Student: The target is a bacterial ThiS family protein: MAGNIELHAFMGLADVFRQRQWSNPHAFCLDADLTGKALLAALDIDASNVEVMFINRKAFAVDCARIHPGDRVALVPPGVPGPHRFLLGFKNR

The starting antibody Fv, numbered sequentially along each chain, is: VH: EVQLQQSGTVLARPGASVKMSCKASGYTFAEYYTHWVKQRPGQGLEWIGTINSIIKLISYNQKFKGKAKLTAVTSASTAYMEVSSLTNEDSAVYYCTRRNAASEEKSQYWGQGTSVTVSS VL: DVLMTQTPLSLPVSLGDQASISCRSSQSFPEFFLRSGVEWYLQKPGQSPKLLIYKVSNRYSGVPDRFSGSGSGTDFTLKISRVEAEDLGVYYCFQSYGPRTFGGGTKLEIK

Predicted structure:
Amino acid sequence: MAGNIELHAFMGLADVFRQRQWSNPHAFCLDADLTGKALLAALDIDASNVEVMFINRKAFAVDCARIHPGDRVALVPPGVPGPHRFLLGFKNR
Amino acid sequence: EVQLQQSGTVLARPGASVKMSCKASGYTFAEYYTHWVKQRPGQGLEWIGTINSIIKLISYNQKFKGKAKLTAVTSASTAYMEVSSLTNEDSAVYYCTRRNAASEEKSQYWGQGTSVTVSS
Amino acid sequence: DVLMTQTPLSLPVSLGDQASISCRSSQSFPEFFLRSGVEWYLQKPGQSPKLLIYKVSNRYSGVPDRFSGSGSGTDFTLKISRVEAEDLGVYYCFQSYGPRTFGGGTKLEIK
């Protein structure tokens, strides 16, 4: 069951994507589920650099995150204070 | 045990291209990425680029854009690098390094290197 | 690109000495990334490089505790508390924030 992933990086992680010459958002086809850890390993991004993953606008810790084909995923670094929550979709929780 | 086996020594003429390989064996990793590193004789290490074929991300050192092309065949656990328009500056040992997606131990594997010699 | 400037280029020592190798990045990393992308490698003659230290200060599996890494801001250091013959070779620092870069290398050799 294949589906396109839409991957967004925010704040300092957007800078990482830019420095690595990656599109942001980045789209790719996924054929099977990934764990949050497996996605970060594939990105060569340490889990300590991601505080929360939003999957279809719902917040998950990296250890609890599962990504299915077709999901919209957002990566948020540590230290994002409350004023940015609205922009990241925390309001929809 | 996991091993990265790189293709053999290449003797090439200026202006030619070379395509070298890096195959993982021993057991299958869930997910990983491949870096390529150049080392000219008596010189330091120089990062060429990175490929992850599962999420379709490629990143190049600007110096090697247009010179090196990274590809992978995931079902064969093999990454490839093609170096084009060869000159004497391309004579080097080229290493691949791959990492196990299980990030807890930060397991890292290096190939034995592929020696490329460009001579007229 | 982030340059990693490594000093010294050559470090002659006697066995049992302490050795210290410095690496300076040309720019600061974002605070959340500061420690996670800096690594140290050893390459012995005729061998592939081997990881010693990741995340600035974490020893890779099997690396003796005489190796230690530290650093903050743009300044990073690898120390060897008591040099042994097996430690001889070329040391490289490395950053993975963006396009990866190695330091120029430090050759640890006997006086």

Tutor: Every structure and binding effect discussed here is a prediction, not a measurement.

Student: What does VL Y97R/G98I do in the first trial?

Tutor: VL Tyr97 rests against target Val16 and Gln19 and makes a backbone hydrogen bond to Arg20, while VL Gly98 grazes target Gln19 and Arg20. The calculation strongly disfavors the pair, so the starting design remains the parent sequence. No reliable pose emerges. A positive charge near target Arg20, or bulk replacing glycine, may be responsible.

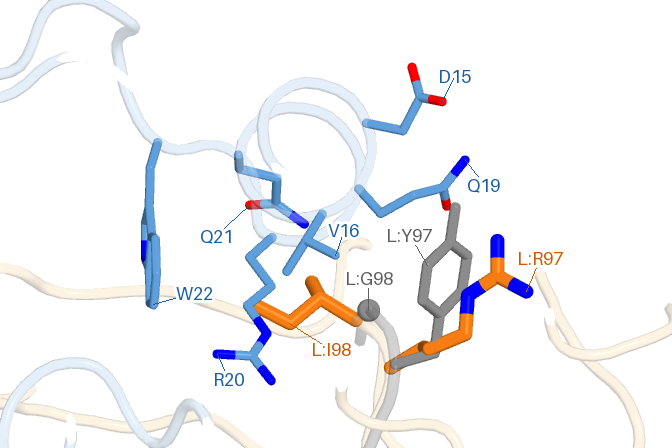
VL Y97R/G98I overlaid on the parent pose near target Val16, Gln19 and Arg20, with old side chains gray, new ones orange and target residues blue. Each close-up shows one of several predicted models, with close polar atoms joined by dashes; some don't hold up in repeat predictions, and the text doesn't count them.

Student: What about VH Y33P/K56S?

Tutor: VH Tyr33 contacts and hydrogen-bonds to target Asp44, and VH Lys56 brushes target His26 and Phe28. This pair is favored and enters the parent sequence. The proline sits against target Ala42, while the serine stays peripheral. VH Ala102 also reaches target Leu40, and packing against target Asp46 passes from VL Lys55 to VL Ser36. A compact proline may let the loops settle better, though neither substitution is tested alone.

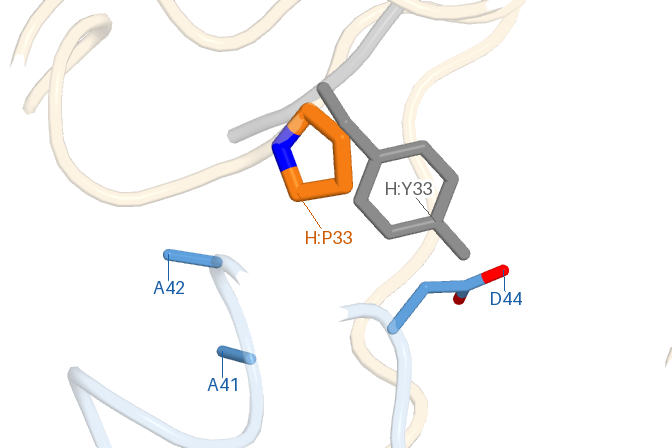
VH Y33P beside target Ala41, Ala42 and Asp44.

Student: How does VH L57I/K106Y with VL S96Q/Y97E fare?

Tutor: VH Leu57 lies against target Trp22 and His26, and VH Lys106 forms a salt bridge with target Asp46. VL Ser96 and Tyr97 make backbone hydrogen bonds to target Arg20, with the tyrosine also covering Val16 and Gln19. The set is strongly disfavored and is dropped. Without a trustworthy pose, lost aromatic packing and a lost salt bridge are only possible causes.

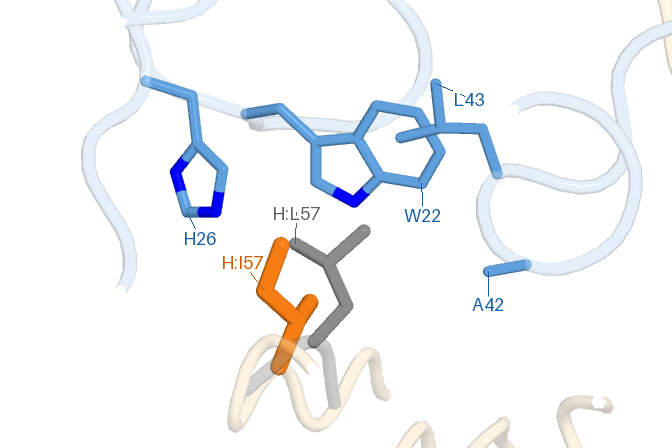
VH L57I overlaid on the parent pose near target Trp22 and His26.

Student: And VH E31L/Y32F/E104F with VL R100Y?

Tutor: VH Glu31 skims target Ala38, Ala41 and Ala42, VH Tyr32 leans on target Ala41, and VH Glu104 has no stable partner. VL Arg100 forms a salt bridge with target Asp44 but sits near the positive Arg20. The calculation favors this variant, making it the parent sequence. VL Tyr100 lies against target Arg20 and hydrogen-bonds to Asp44, while the substituted VH positions change their contacts little. Packing on target Asp46 returns from VL Ser36 to VL Lys55. Relief of charge repulsion plausibly helps, but the four substitutions share the result.

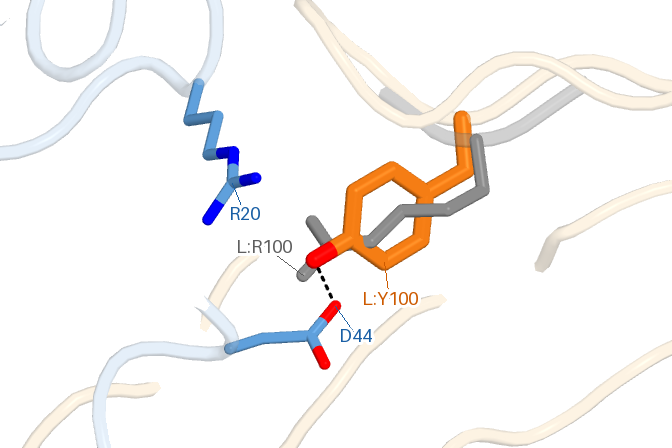
VL R100Y with target Arg20 and Asp44.

Student: What happens with VH F32V and VL Y100F?

Tutor: VH Phe32 touches target Ala41, and VL Tyr100 engages target Arg20 and Asp44. The pair is disfavored, so both residues stay. The valine loses steady contact, and VL Phe100 still meets target Arg20 but lacks the hydroxyl that bonds to Asp44. Either loss could matter.

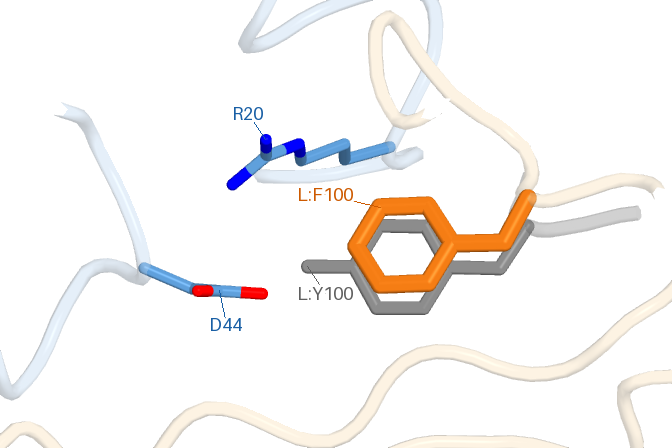
VL Y100F with target Arg20 and Asp44.

Student: What of VH S56G with VL S36G?

Tutor: VH Ser56 lightly touches target His26 and Phe28, and VL Ser36 hydrogen-bonds to target Asn49. The calculation is about neutral, and the parent sequence stands. VH Gly56 still grazes target His26, while VL Gly36 loses its hold. A new hydrogen bond from VL Tyr100 to target Arg20 may compensate.

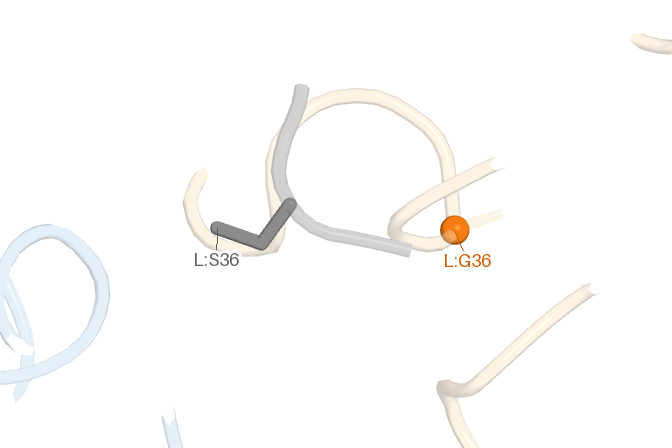
VL S36G, with the old binder overlaid on the new pose and no target residue close enough to draw.

Student: How about VH N52S/S107K?

Tutor: VH Asn52 rests on target Ala42, whereas VH Ser107 makes no lasting contact. The pair is favored and carried forward. VH Ser52 hydrogen-bonds to the backbone of target Ala42, and VH Lys107 finds no steady partner. The short hydroxyl side chain probably fits that backbone well, although an indirect effect of the lysine remains possible.

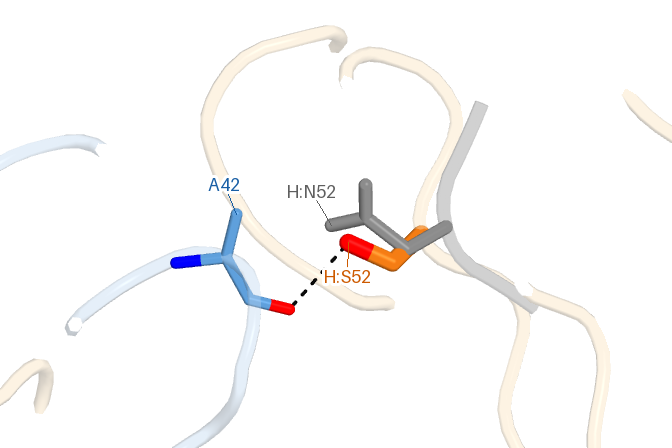
VH N52S beside target Ala42.

Student: What comes of VH P33E/S52D?

Tutor: VH Pro33 touches target Ala42, and VH Ser52 bonds to its backbone. These substitutions are strongly disfavored and discarded. No dependable pose is predicted, but two carboxylates near target Asp44 could repel it and each other, and would be costly to bury.

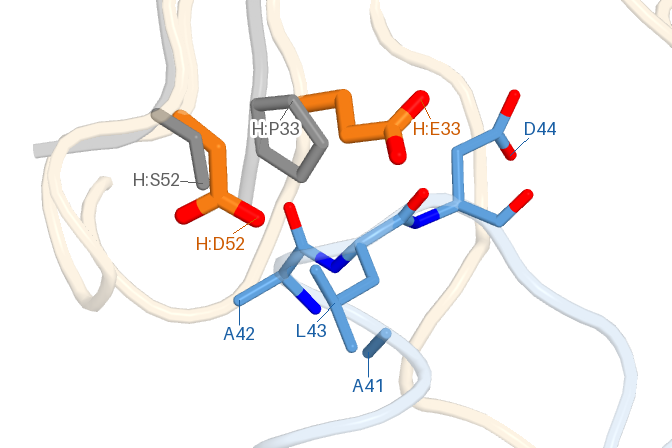
VH P33E/S52D overlaid on the parent pose near target Ala42 and Asp44.

Student: And VH L31M/N100Y?

Tutor: VH Leu31 grazes target Leu34, Ala38, Ala41 and Ala42, and VH Asn100 just reaches target Asp44. The variant is neither favored nor disfavored, leaving the parent sequence unchanged. Methionine skims the same alanines and tyrosine the same aspartate, so both seem too peripheral to add much.

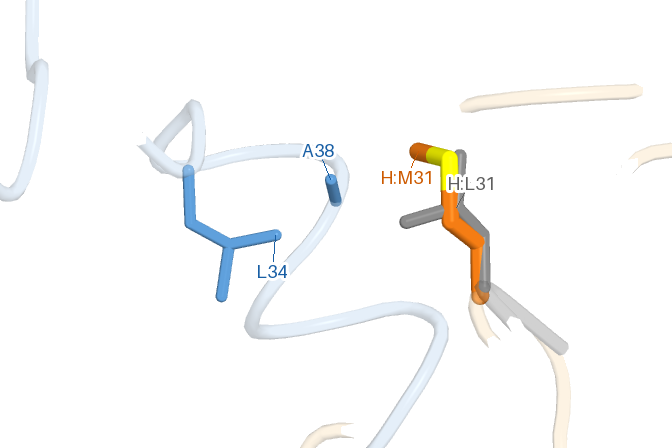
VH L31M near target Leu34 and Ala38.

Student: What does VH P33N with VL Y97F do?

Tutor: VH Pro33 sits on target Ala42, and VL Tyr97 on target Val16 and Gln19. The calculation disfavors the pair, which is not kept. Yet both positions retain their contacts. The asparagine adds a hydrogen bond to the target's Ala42 backbone, and the phenylalanine adds packing on target Asp15 and a backbone bond to Arg20. The contacts do not explain this outcome.

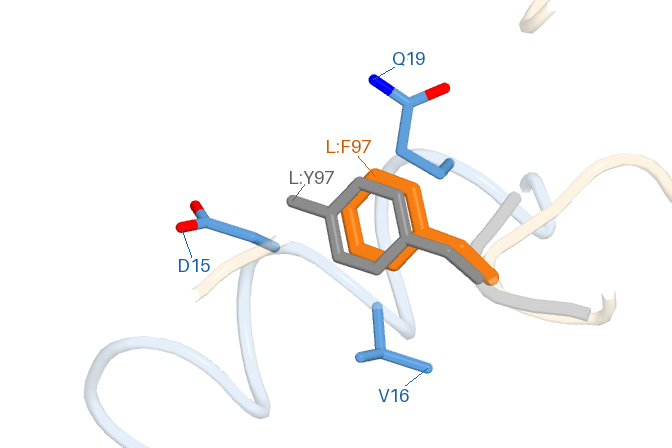
VL Y97F with target Asp15, Val16 and Gln19.

Student: What about VH P33I with VL Y100R?

Tutor: VH Pro33 contacts target Ala42, while VL Tyr100 spans target Arg20 and Asp44. This trial is strongly disfavored, so the parent sequence holds. The isoleucine meets target Asp44 instead of Ala42. The arginine regains its salt bridge to target Asp44 but again puts positive charge beside Arg20. Repulsion would fit the earlier R100Y trial too, though losing the proline may contribute.

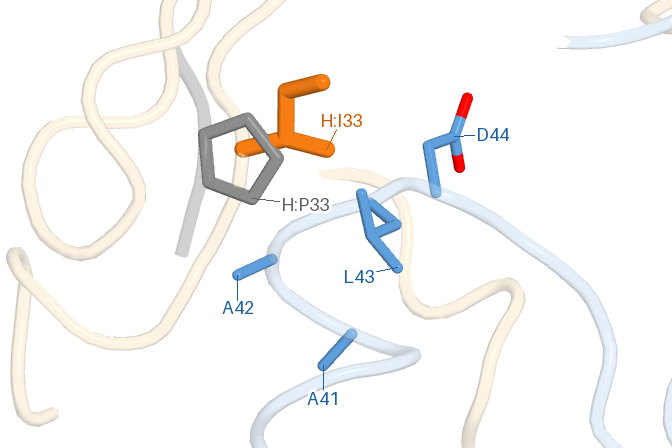
VH P33I near target Ala42 and Asp44.

Student: How does VH R99K/N100H with VL G98Q/P99Y turn out?

Tutor: VH Arg99 packs and forms a salt bridge with target Asp44, which VH Asn100 only brushes. VL Gly98 skims target Gln19 and Arg20, and VL Pro99 rests on that glutamine. The calculation strongly disfavors the set, and none is retained. VL Gln98 hydrogen-bonds to target Gln19 and VL Tyr99 meets target Arg20, but both new VH residues lack steady contact. VH Ile55 also loses its backbone bond to target His26. Lysine keeps the charge, but may lack the reach and geometry for the salt bridge.

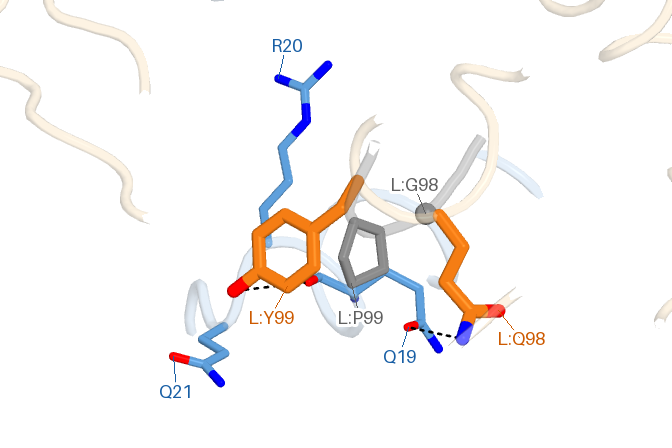
VL G98Q/P99Y beside target Gln19, Arg20 and Gln21.

Student: And VL S36T/S96N?

Tutor: VL Ser36 touches target Asp46 and hydrogen-bonds to Asn49, while VL Ser96 makes a backbone bond to target Arg20. The prediction is essentially unchanged, so the serines stay. Both hydrogen bonds survive, probably because threonine keeps a hydroxyl and a backbone bond needs no particular side-chain group.

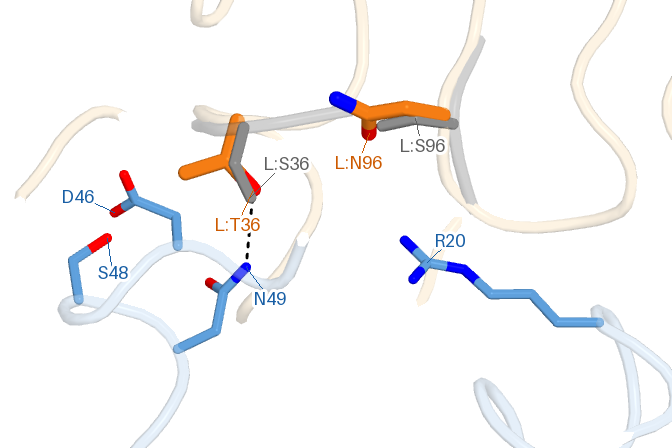
VL S36T/S96N with target Arg20, Asp46 and Asn49.

Student: What is the effect of VH I54V/L57M?

Tutor: VH Ile54 lies against target Leu30, and VH Leu57 against target Trp22 and His26. The pair is disfavored and set aside. Valine shifts to target Leu34, and methionine to target Trp22 and Phe28. Backbone bonds from VH Ile55 to target His26 and from VL Ser96 to target Arg20 disappear, suggesting that shape matters here as well as hydrophobicity.

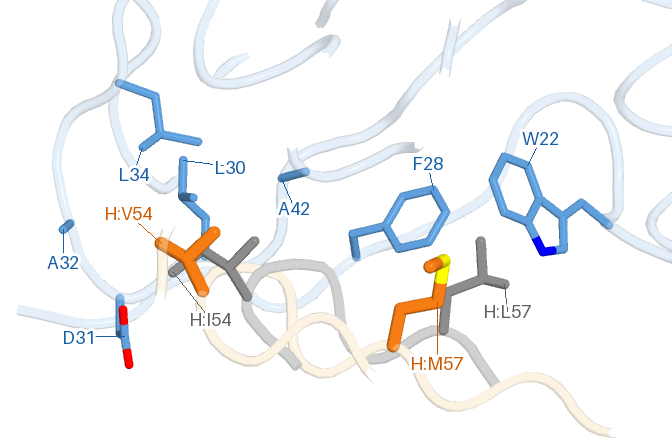
VH I54V/L57M among target Trp22, Phe28, Leu30 and Leu34.

Student: What happens with VH I55K/S103N?

Tutor: VH Ile55 nestles against target Phe28, Ala42 and Leu43 and makes a backbone bond to His26, while VH Ser103 grazes target Lys37. The calculation strongly disfavors the pair, and the parent sequence is kept. The asparagine hydrogen-bonds to the backbones of target Lys37, Ile45 and Ala47, but the lysine holds no steady contact. The new polar bonds apparently cannot replace a hydrophobic anchor.

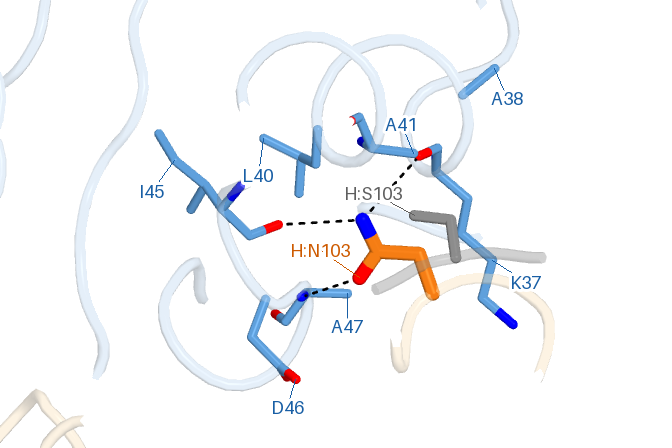
VH S103N near target Lys37, Ile45 and Ala47.

Student: Which design is best overall?

Tutor: It carries VH E31L/Y32F/Y33P/N52S/K56S/E104F/S107K and VL R100Y, and is strongly favored over the start, with a confidently predicted interface. Its sequence is: VH: EVQLQQSGTVLARPGASVKMSCKASGYTFALFPTHWVKQRPGQGLEWIGTISSIISLISYNQKFKGKAKLTAVTSASTAYMEVSSLTNEDSAVYYCTRRNAASFEKKQYWGQGTSVTVSS VL: DVLMTQTPLSLPVSLGDQASISCRSSQSFPEFFLRSGVEWYLQKPGQSPKLLIYKVSNRYSGVPDRFSGSGSGTDFTLKISRVEAEDLGVYYCFQSYGPYTFGGGTKLEIK

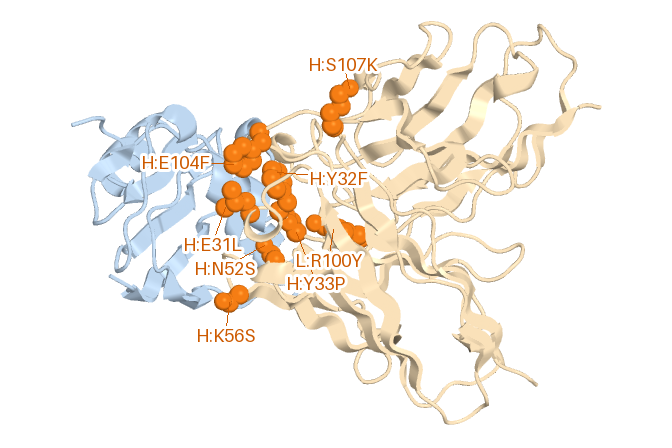
The final complex, with the target pale blue, the binder pale orange and side chains that differ from the start as orange spheres.

Student: What does this target want from a binder?

Tutor: The predictions favor branched hydrophobic residues at VH 54, 55 and 57, covering the target patch of Trp22, His26, Phe28, Leu30 and Leu43. Beside target Ala42 they favor the compact VH Pro33 and Ser52. Target Asp44 pairs with VH Arg99 and with VL Tyr100, whose neutral ring can also lie against target Arg20.

The final model also places VL Phe32, Phe33 and Tyr97 across the surface around target Leu13, Val16, Gln19 and Asn49. VL Lys55 forms a salt bridge with target Asp46, and VH Phe104 now reaches target Ala41. No trial substitutes VL Phe32, Phe33 or Lys55, so their importance is inferred from contacts.

Because substitutions come in groups, the cautions are inferences too. The predictions argue against acids at VH 33 and 52, charge at VH 55 or VL 97, arginine beside target Arg20, and trading an established anchor for extra hydrogen bonds elsewhere.